# Nanobody mutations against a Microviridae nonstructural protein

The target is a nonstructural protein from Microviridae sp., possibly one domain of it.

Target sequence: MLVFTVRDAKAEAYMSPFYMKTRGEALRAFMDTVGNPDHLFSKHPEDYSLYALGAFDDSNGTFSLLQEPEFMGSAVDLVKPTA

Starting nanobody, numbered sequentially: QVQLVESGGGLVQAGGSLRLSCTASGRTSSIKTVAWFRQAPGKEREFLATVFSRDDSTYYMDSVKGRFTISRDKGKNTVYLQMDSLKPEDTAVYYCTAYVGPRPTDRYWGQGTQVTVSS

All structures and binding outcomes here were predicted by computation, and none was measured.

## 1. Positions 59 and 102

The first step changed Y to N at position 59 in CDR2 and P to T at position 102 in CDR3. Y59 had lain against the target's helical L27, R28 and M31, while P102 touched target E68 and made a backbone hydrogen bond with F71.

Predicted binding was essentially unchanged, so the starting design stayed. N59 lost M31 but hydrogen-bonded to R28, and T102 traded the F71 bond for one to target Y51. Gains and losses may have cancelled.

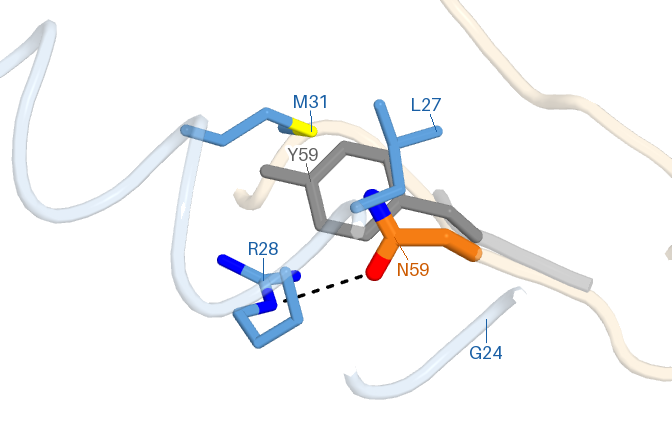
Y to N at position 59, with the old side chain gray, the new one orange, and target G24, L27, R28 and M31 blue. Throughout, dashed lines are the polar contacts of just the one model drawn; the text goes by what most predictions agree on, which may be fewer bonds.

## 2. Position 104

P104 in CDR3, which rested on the target's strand residue F71, became V. Predicted affinity decreased sharply. Valine still reached F71 and added target S74, but the nanobody's D55 lost hold of target R23. Proline's rigidity may help set the pose of the whole nanobody.

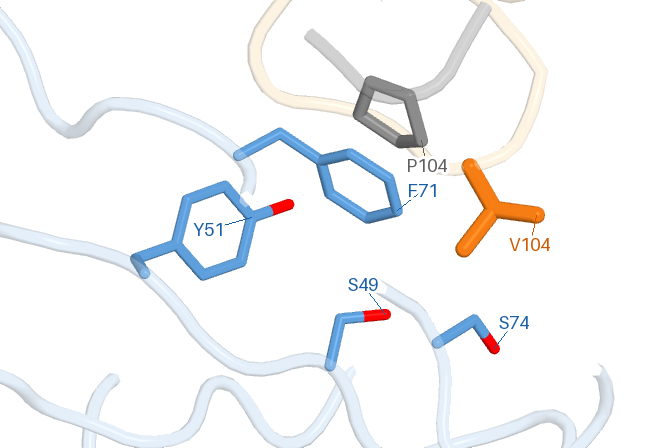
P to V at position 104, near target Y51, F71 and S74.

## 3. Position 57

Next came S to R at position 57 in CDR2. The serine had touched target T22 and hydrogen-bonded to the backbone of R23 and G24, where a helix begins. The mutant came out far behind in the prediction, with no reliable pose. Arginine was probably too long for a spot where a small hydroxyl could meet exposed backbone.

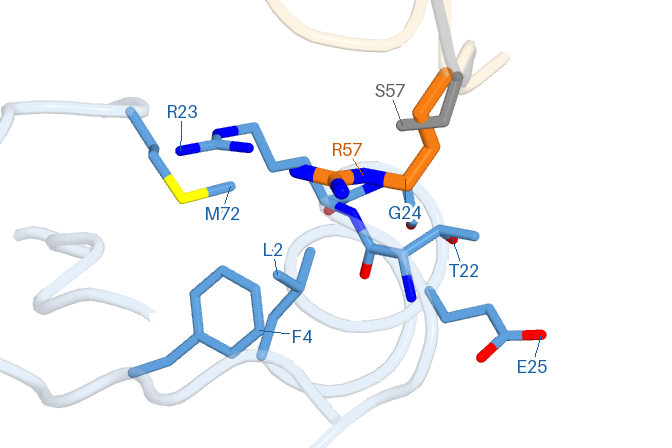
S to R at position 57, laid onto the earlier pose beside target T22, R23 and G24.

## 4. Position 52

F52 in CDR2 covered target R23, G24, L27 and M72, spanning helix and strand. With F to S at position 52, predicted binding was much weaker and no dependable complex emerged. A small polar residue presumably left this largely nonpolar patch unfilled.

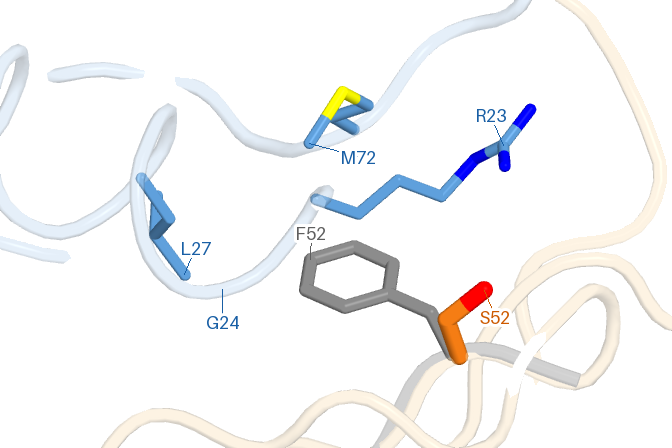
F to S at position 52, overlaid on the earlier pose with target R23, G24, L27 and M72.

## 5. Positions 52 and 103

This step paired F to V at position 52, on that same patch, with R to T at position 103, where the CDR3 arginine had formed a salt bridge with target E68. The result was expected to be a far weaker binder and could not be placed with confidence. Lost bulk, lost charge or both could have been responsible.

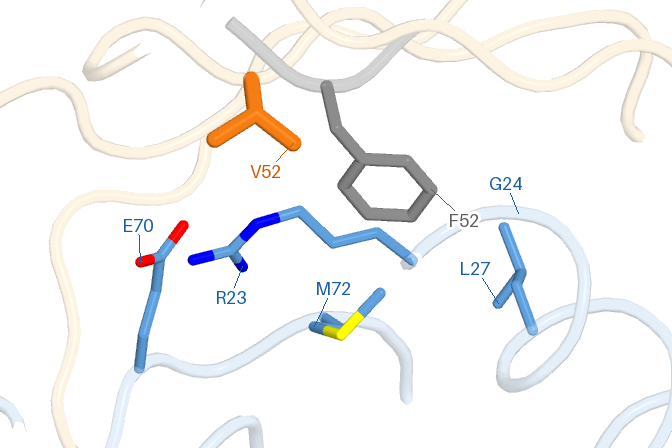
F to V at position 52, among target R23, G24, L27 and M72.

## 6. Positions 55 and 59

D to Q at position 55 in CDR2 accompanied Y to T at position 59. D55 had touched target R23 and hydrogen-bonded to its backbone, and Y59 had covered L27, R28 and M31. Predicted affinity fell steeply, leaving the pose uncertain. Glutamine may have been too long for the backbone bond, though neither mutation was tested alone.

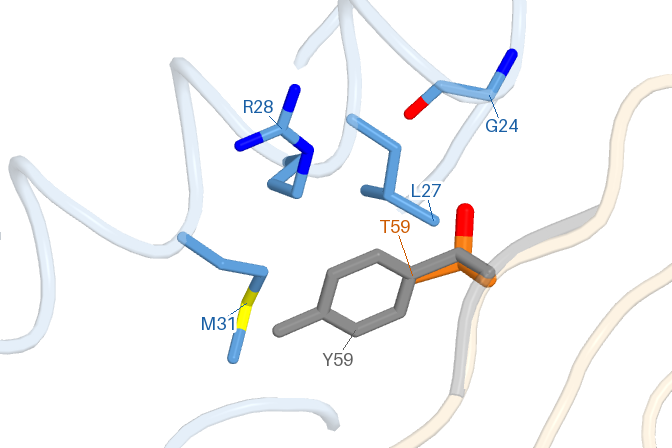
Y to T at position 59, placed on the earlier pose near target L27, R28 and M31.

## 7. Position 103

R to F at position 103 replaced the salt-bridge partner of target E68, and predicted binding was weaker. The ring only grazed target Y51 and F71, apparently too little to repay the lost charge pair.

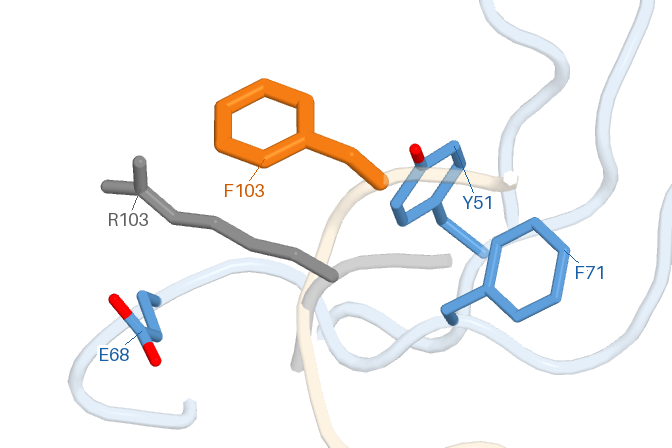
R to F at position 103, with target Y51, E68 and F71.

## 8. Positions 59 and 102

The mutations here were Y to E at position 59 and P to S at position 102. The tyrosine had contacted target L27, R28 and M31, and the proline E68 and F71.

Predicted affinity increased, making this the best design so far. E59 formed a salt bridge with R28 while touching G24 and M31, and S102 hydrogen-bonded to E68 and the backbone of target P69. The nanobody's F37, F47 and T50 also gained contacts, but they had done so in step 1 without benefit. The new polar pairings seemed the likelier cause, though this step could not separate them.

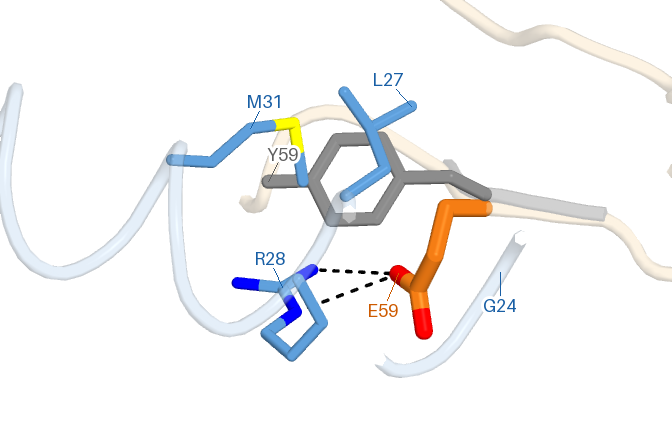
Y to E at position 59, facing target G24, L27, R28 and M31.

## 9. Position 59

E to Y at position 59 restored the original residue in place of R28's salt-bridge partner, leaving S102 intact. It came out behind the best design so far in the prediction. Tyrosine again covered target L27, R28 and M31, but the nanobody's Y60 lost a backbone hydrogen bond to R28, and S102 lost its bond to target E68. Glutamate therefore mattered in this background, probably through its charge, and was kept.

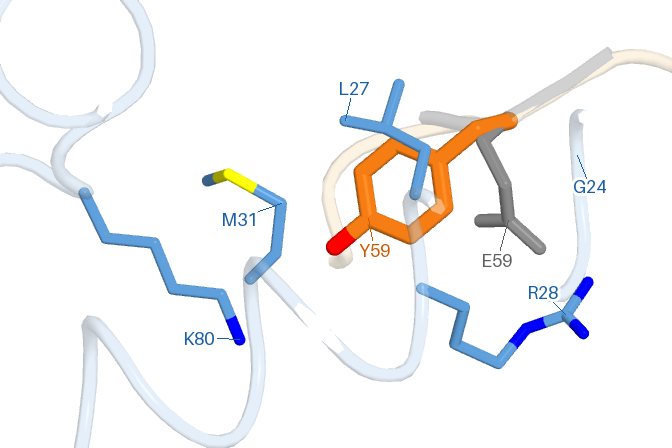
E to Y at position 59, beside target L27, R28 and M31.

## 10. Positions 52 and 102

F to L at position 52 came with S to G at position 102. F52 had sat on target R23, G24, L27 and M72, and S102 had bonded to E68 and P69. The pair was expected to be a weaker binder. Leucine kept all but G24, while glycine made only a backbone bond to target Y51. The nanobody's D55 and S57 each lost a hydrogen bond too, suggesting a looser CDR2, but either mutation could have contributed.

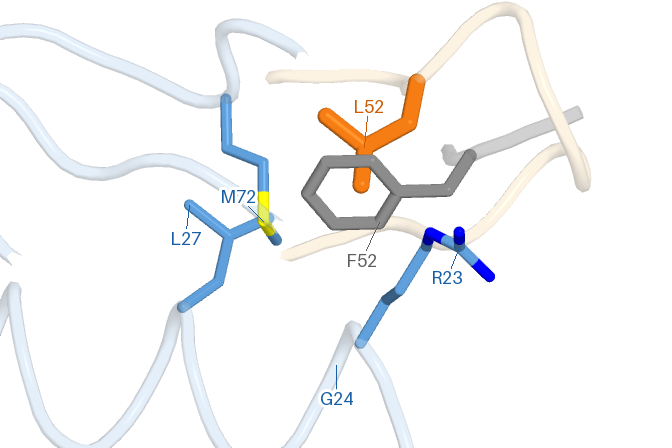
F to L at position 52, against target R23, G24, L27 and M72.

## 11. Position 50

T50 in CDR2 had been in contact with target L27. After T to S at position 50, predicted binding was stronger, and this became the best design so far.

Serine itself hardly reached L27. However, the nanobody's E59 now met L27, Y99 reached target M72, and S57 regained a bond to the R23 backbone that had lapsed in step 8, although S102 lost its bond to target P69. Removing a methyl group may have let the surrounding residues settle closer.

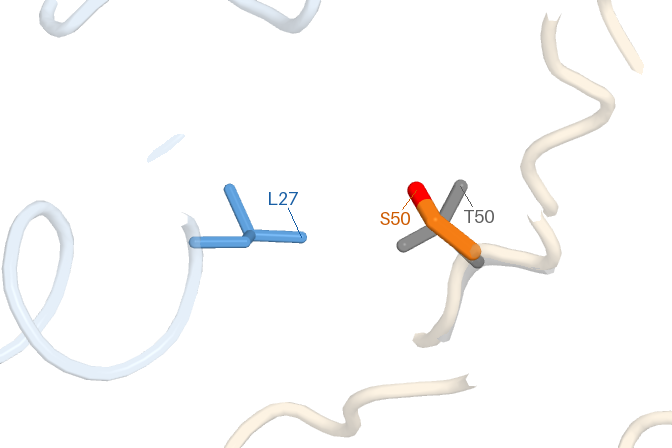
T to S at position 50, next to target L27.

## 12. Positions 50 and 57

S to G at position 50, which only brushed target L27, was combined with S to F at position 57, the partner of the R23 and G24 backbone. Predicted affinity dropped heavily, and no convincing pose remained. Given step 3, a bulky ring at 57 was the likelier culprit, but glycine's effect was not isolated.

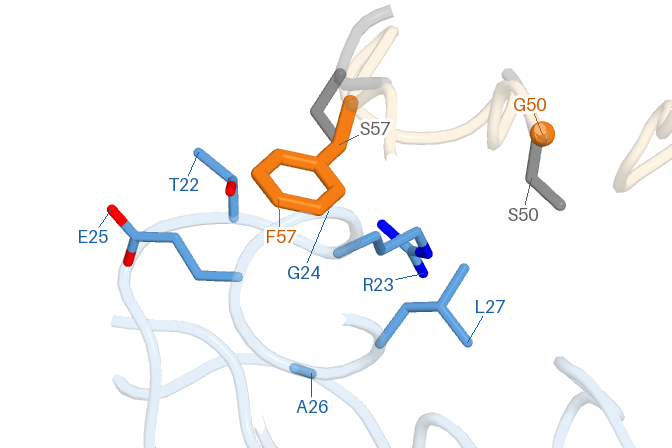
S to F at position 57 and S to G at position 50, superposed on the earlier pose near target T22, R23, G24 and L27.

## 13. Position 50

S to A at position 50 removed the hydroxyl from the residue skimming target L27. The prediction came out about level, and serine stayed. Alanine made similarly faint contact, suggesting that the advantage over threonine lay in smaller size.

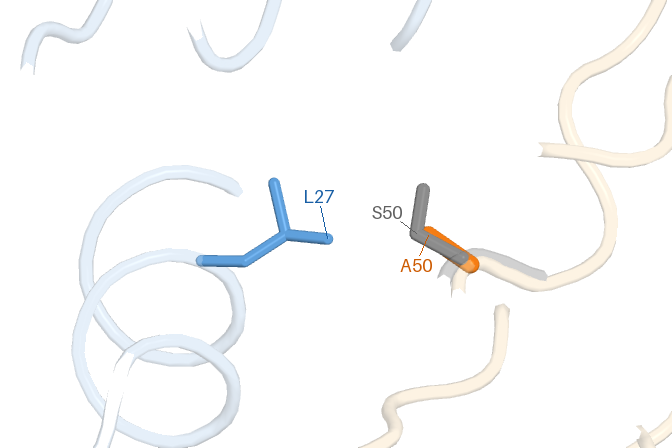
S to A at position 50, next to target L27.

## 14. Position 57

S to E at position 57 put an acid where serine had bonded to the target backbone at R23 and G24. Predicted binding was far weaker. E57 touched only target T22, and the nanobody's D55 exchanged its backbone bond for a salt bridge with R23. Since both charges fared badly at 57, fit probably mattered more than charge.

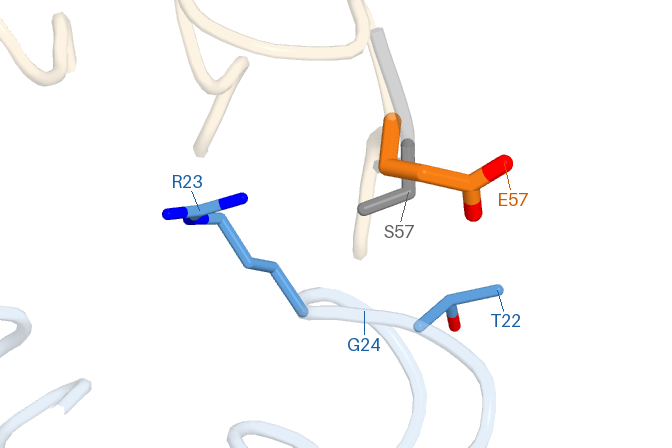
E replacing S at position 57, by target T22, R23 and G24.

## 15. Positions 55 and 57

D to P at position 55 and S to G at position 57 altered both residues that hydrogen-bonded to the start of the target helix. This variant fell far behind in the prediction. P55 scarcely met target L2 and R23, and G57 made no lasting contact. Neither has a side chain that can hydrogen-bond, so smallness at 57 was apparently not enough to hold this altered loop in place.

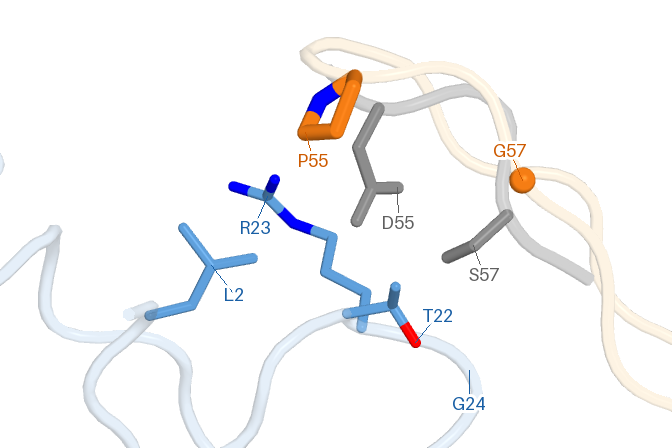
D to P at position 55 and S to G at position 57, near target L2, T22, R23 and G24.

## 16. Positions 57 and 104

S to Q at position 57, at the target helix's start, joined P to Y at position 104, over target F71. The design was expected to be a much weaker binder, and its placement was unresolved. Both positions had been sensitive to single mutations, so either change might have sufficed.

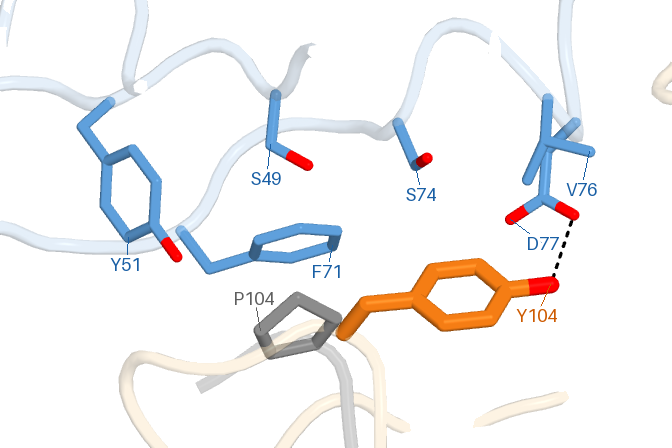
P to Y at position 104, near target Y51, F71 and S74.

## 17. Position 107

R107 in CDR3 formed a salt bridge with the target's helical D77. R to Y at position 107 greatly decreased predicted affinity and yielded no trustworthy pose. A neutral ring could not reproduce that charge pair, which may have anchored this edge of the interface.

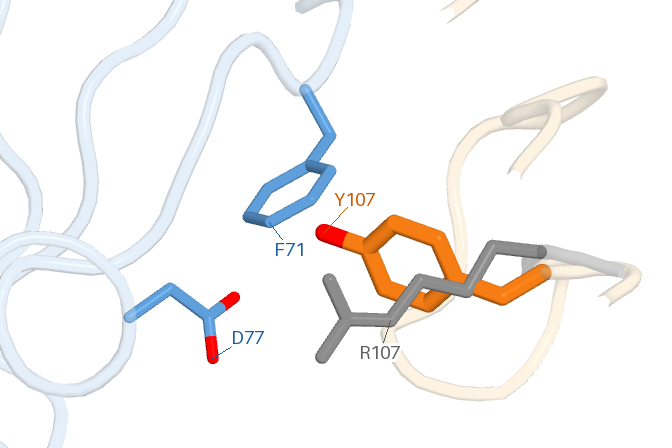
R to Y at position 107, set on the earlier pose with target F71 and D77.

## 18. Positions 99 and 104

Y to H at position 99 and P to N at position 104 changed two CDR3 residues resting on target F71, with Y99 also touching M72. Predicted binding was much weaker, without a settled pose. More polar side chains probably suited this hydrophobic surface poorly, though their separate effects were unknown.

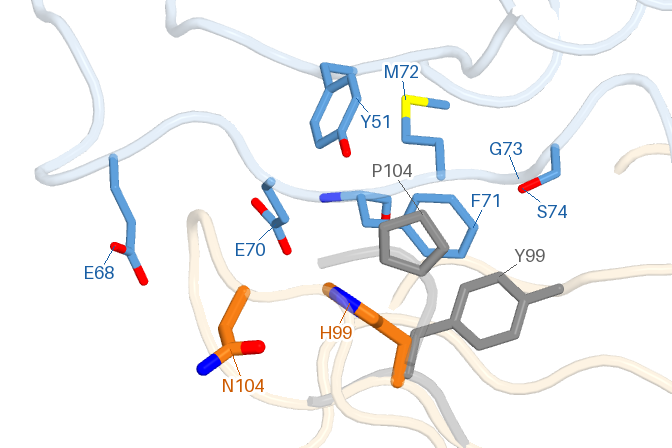
P to N at position 104 and Y to H at position 99, laid onto the earlier pose around target F71 and M72.

## The final design and what the target favors

The best design overall came from step 11 and carried S50, E59 and S102. It came out ahead of the starting nanobody in the prediction, with moderate confidence in its modelled interface.

Final sequence: QVQLVESGGGLVQAGGSLRLSCTASGRTSSIKTVAWFRQAPGKEREFLASVFSRDDSTEYMDSVKGRFTISRDKGKNTVYLQMDSLKPEDTAVYYCTAYVGSRPTDRYWGQGTQVTVSS

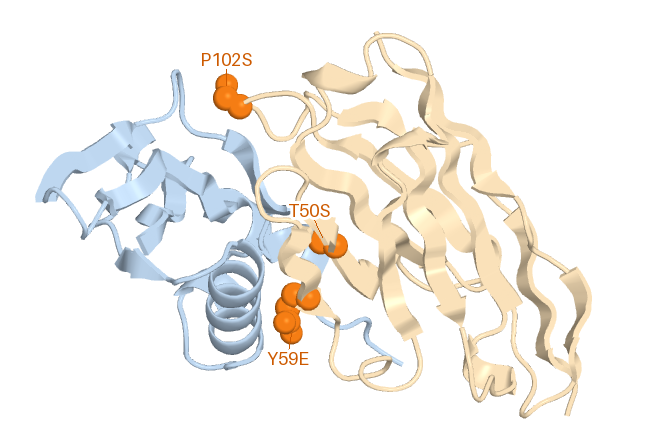
The final complex, with the target pale blue, the nanobody pale orange and the mutated side chains as orange spheres.

The predictions favored a large hydrophobic residue at nanobody position 52, ideally F, over target G24, L27 and M72. Beside it, they favored the short hydrogen-bonding side chains of S57 and D55 against the backbone at R23 and G24. Position 50 did best with S or A, and position 59 with an acid facing target R28.

In CDR3, they favored P104 on target F71 and R107 opposite D77. Y99 and S102 belonged to the best design, but neither was tested alone. R103 was preferable to F, although its salt bridge to target E68 did not persist in the final model.

The changes to avoid, by these predictions, were replacing S57, shrinking F52, substituting P104 and removing the positive charge at 107.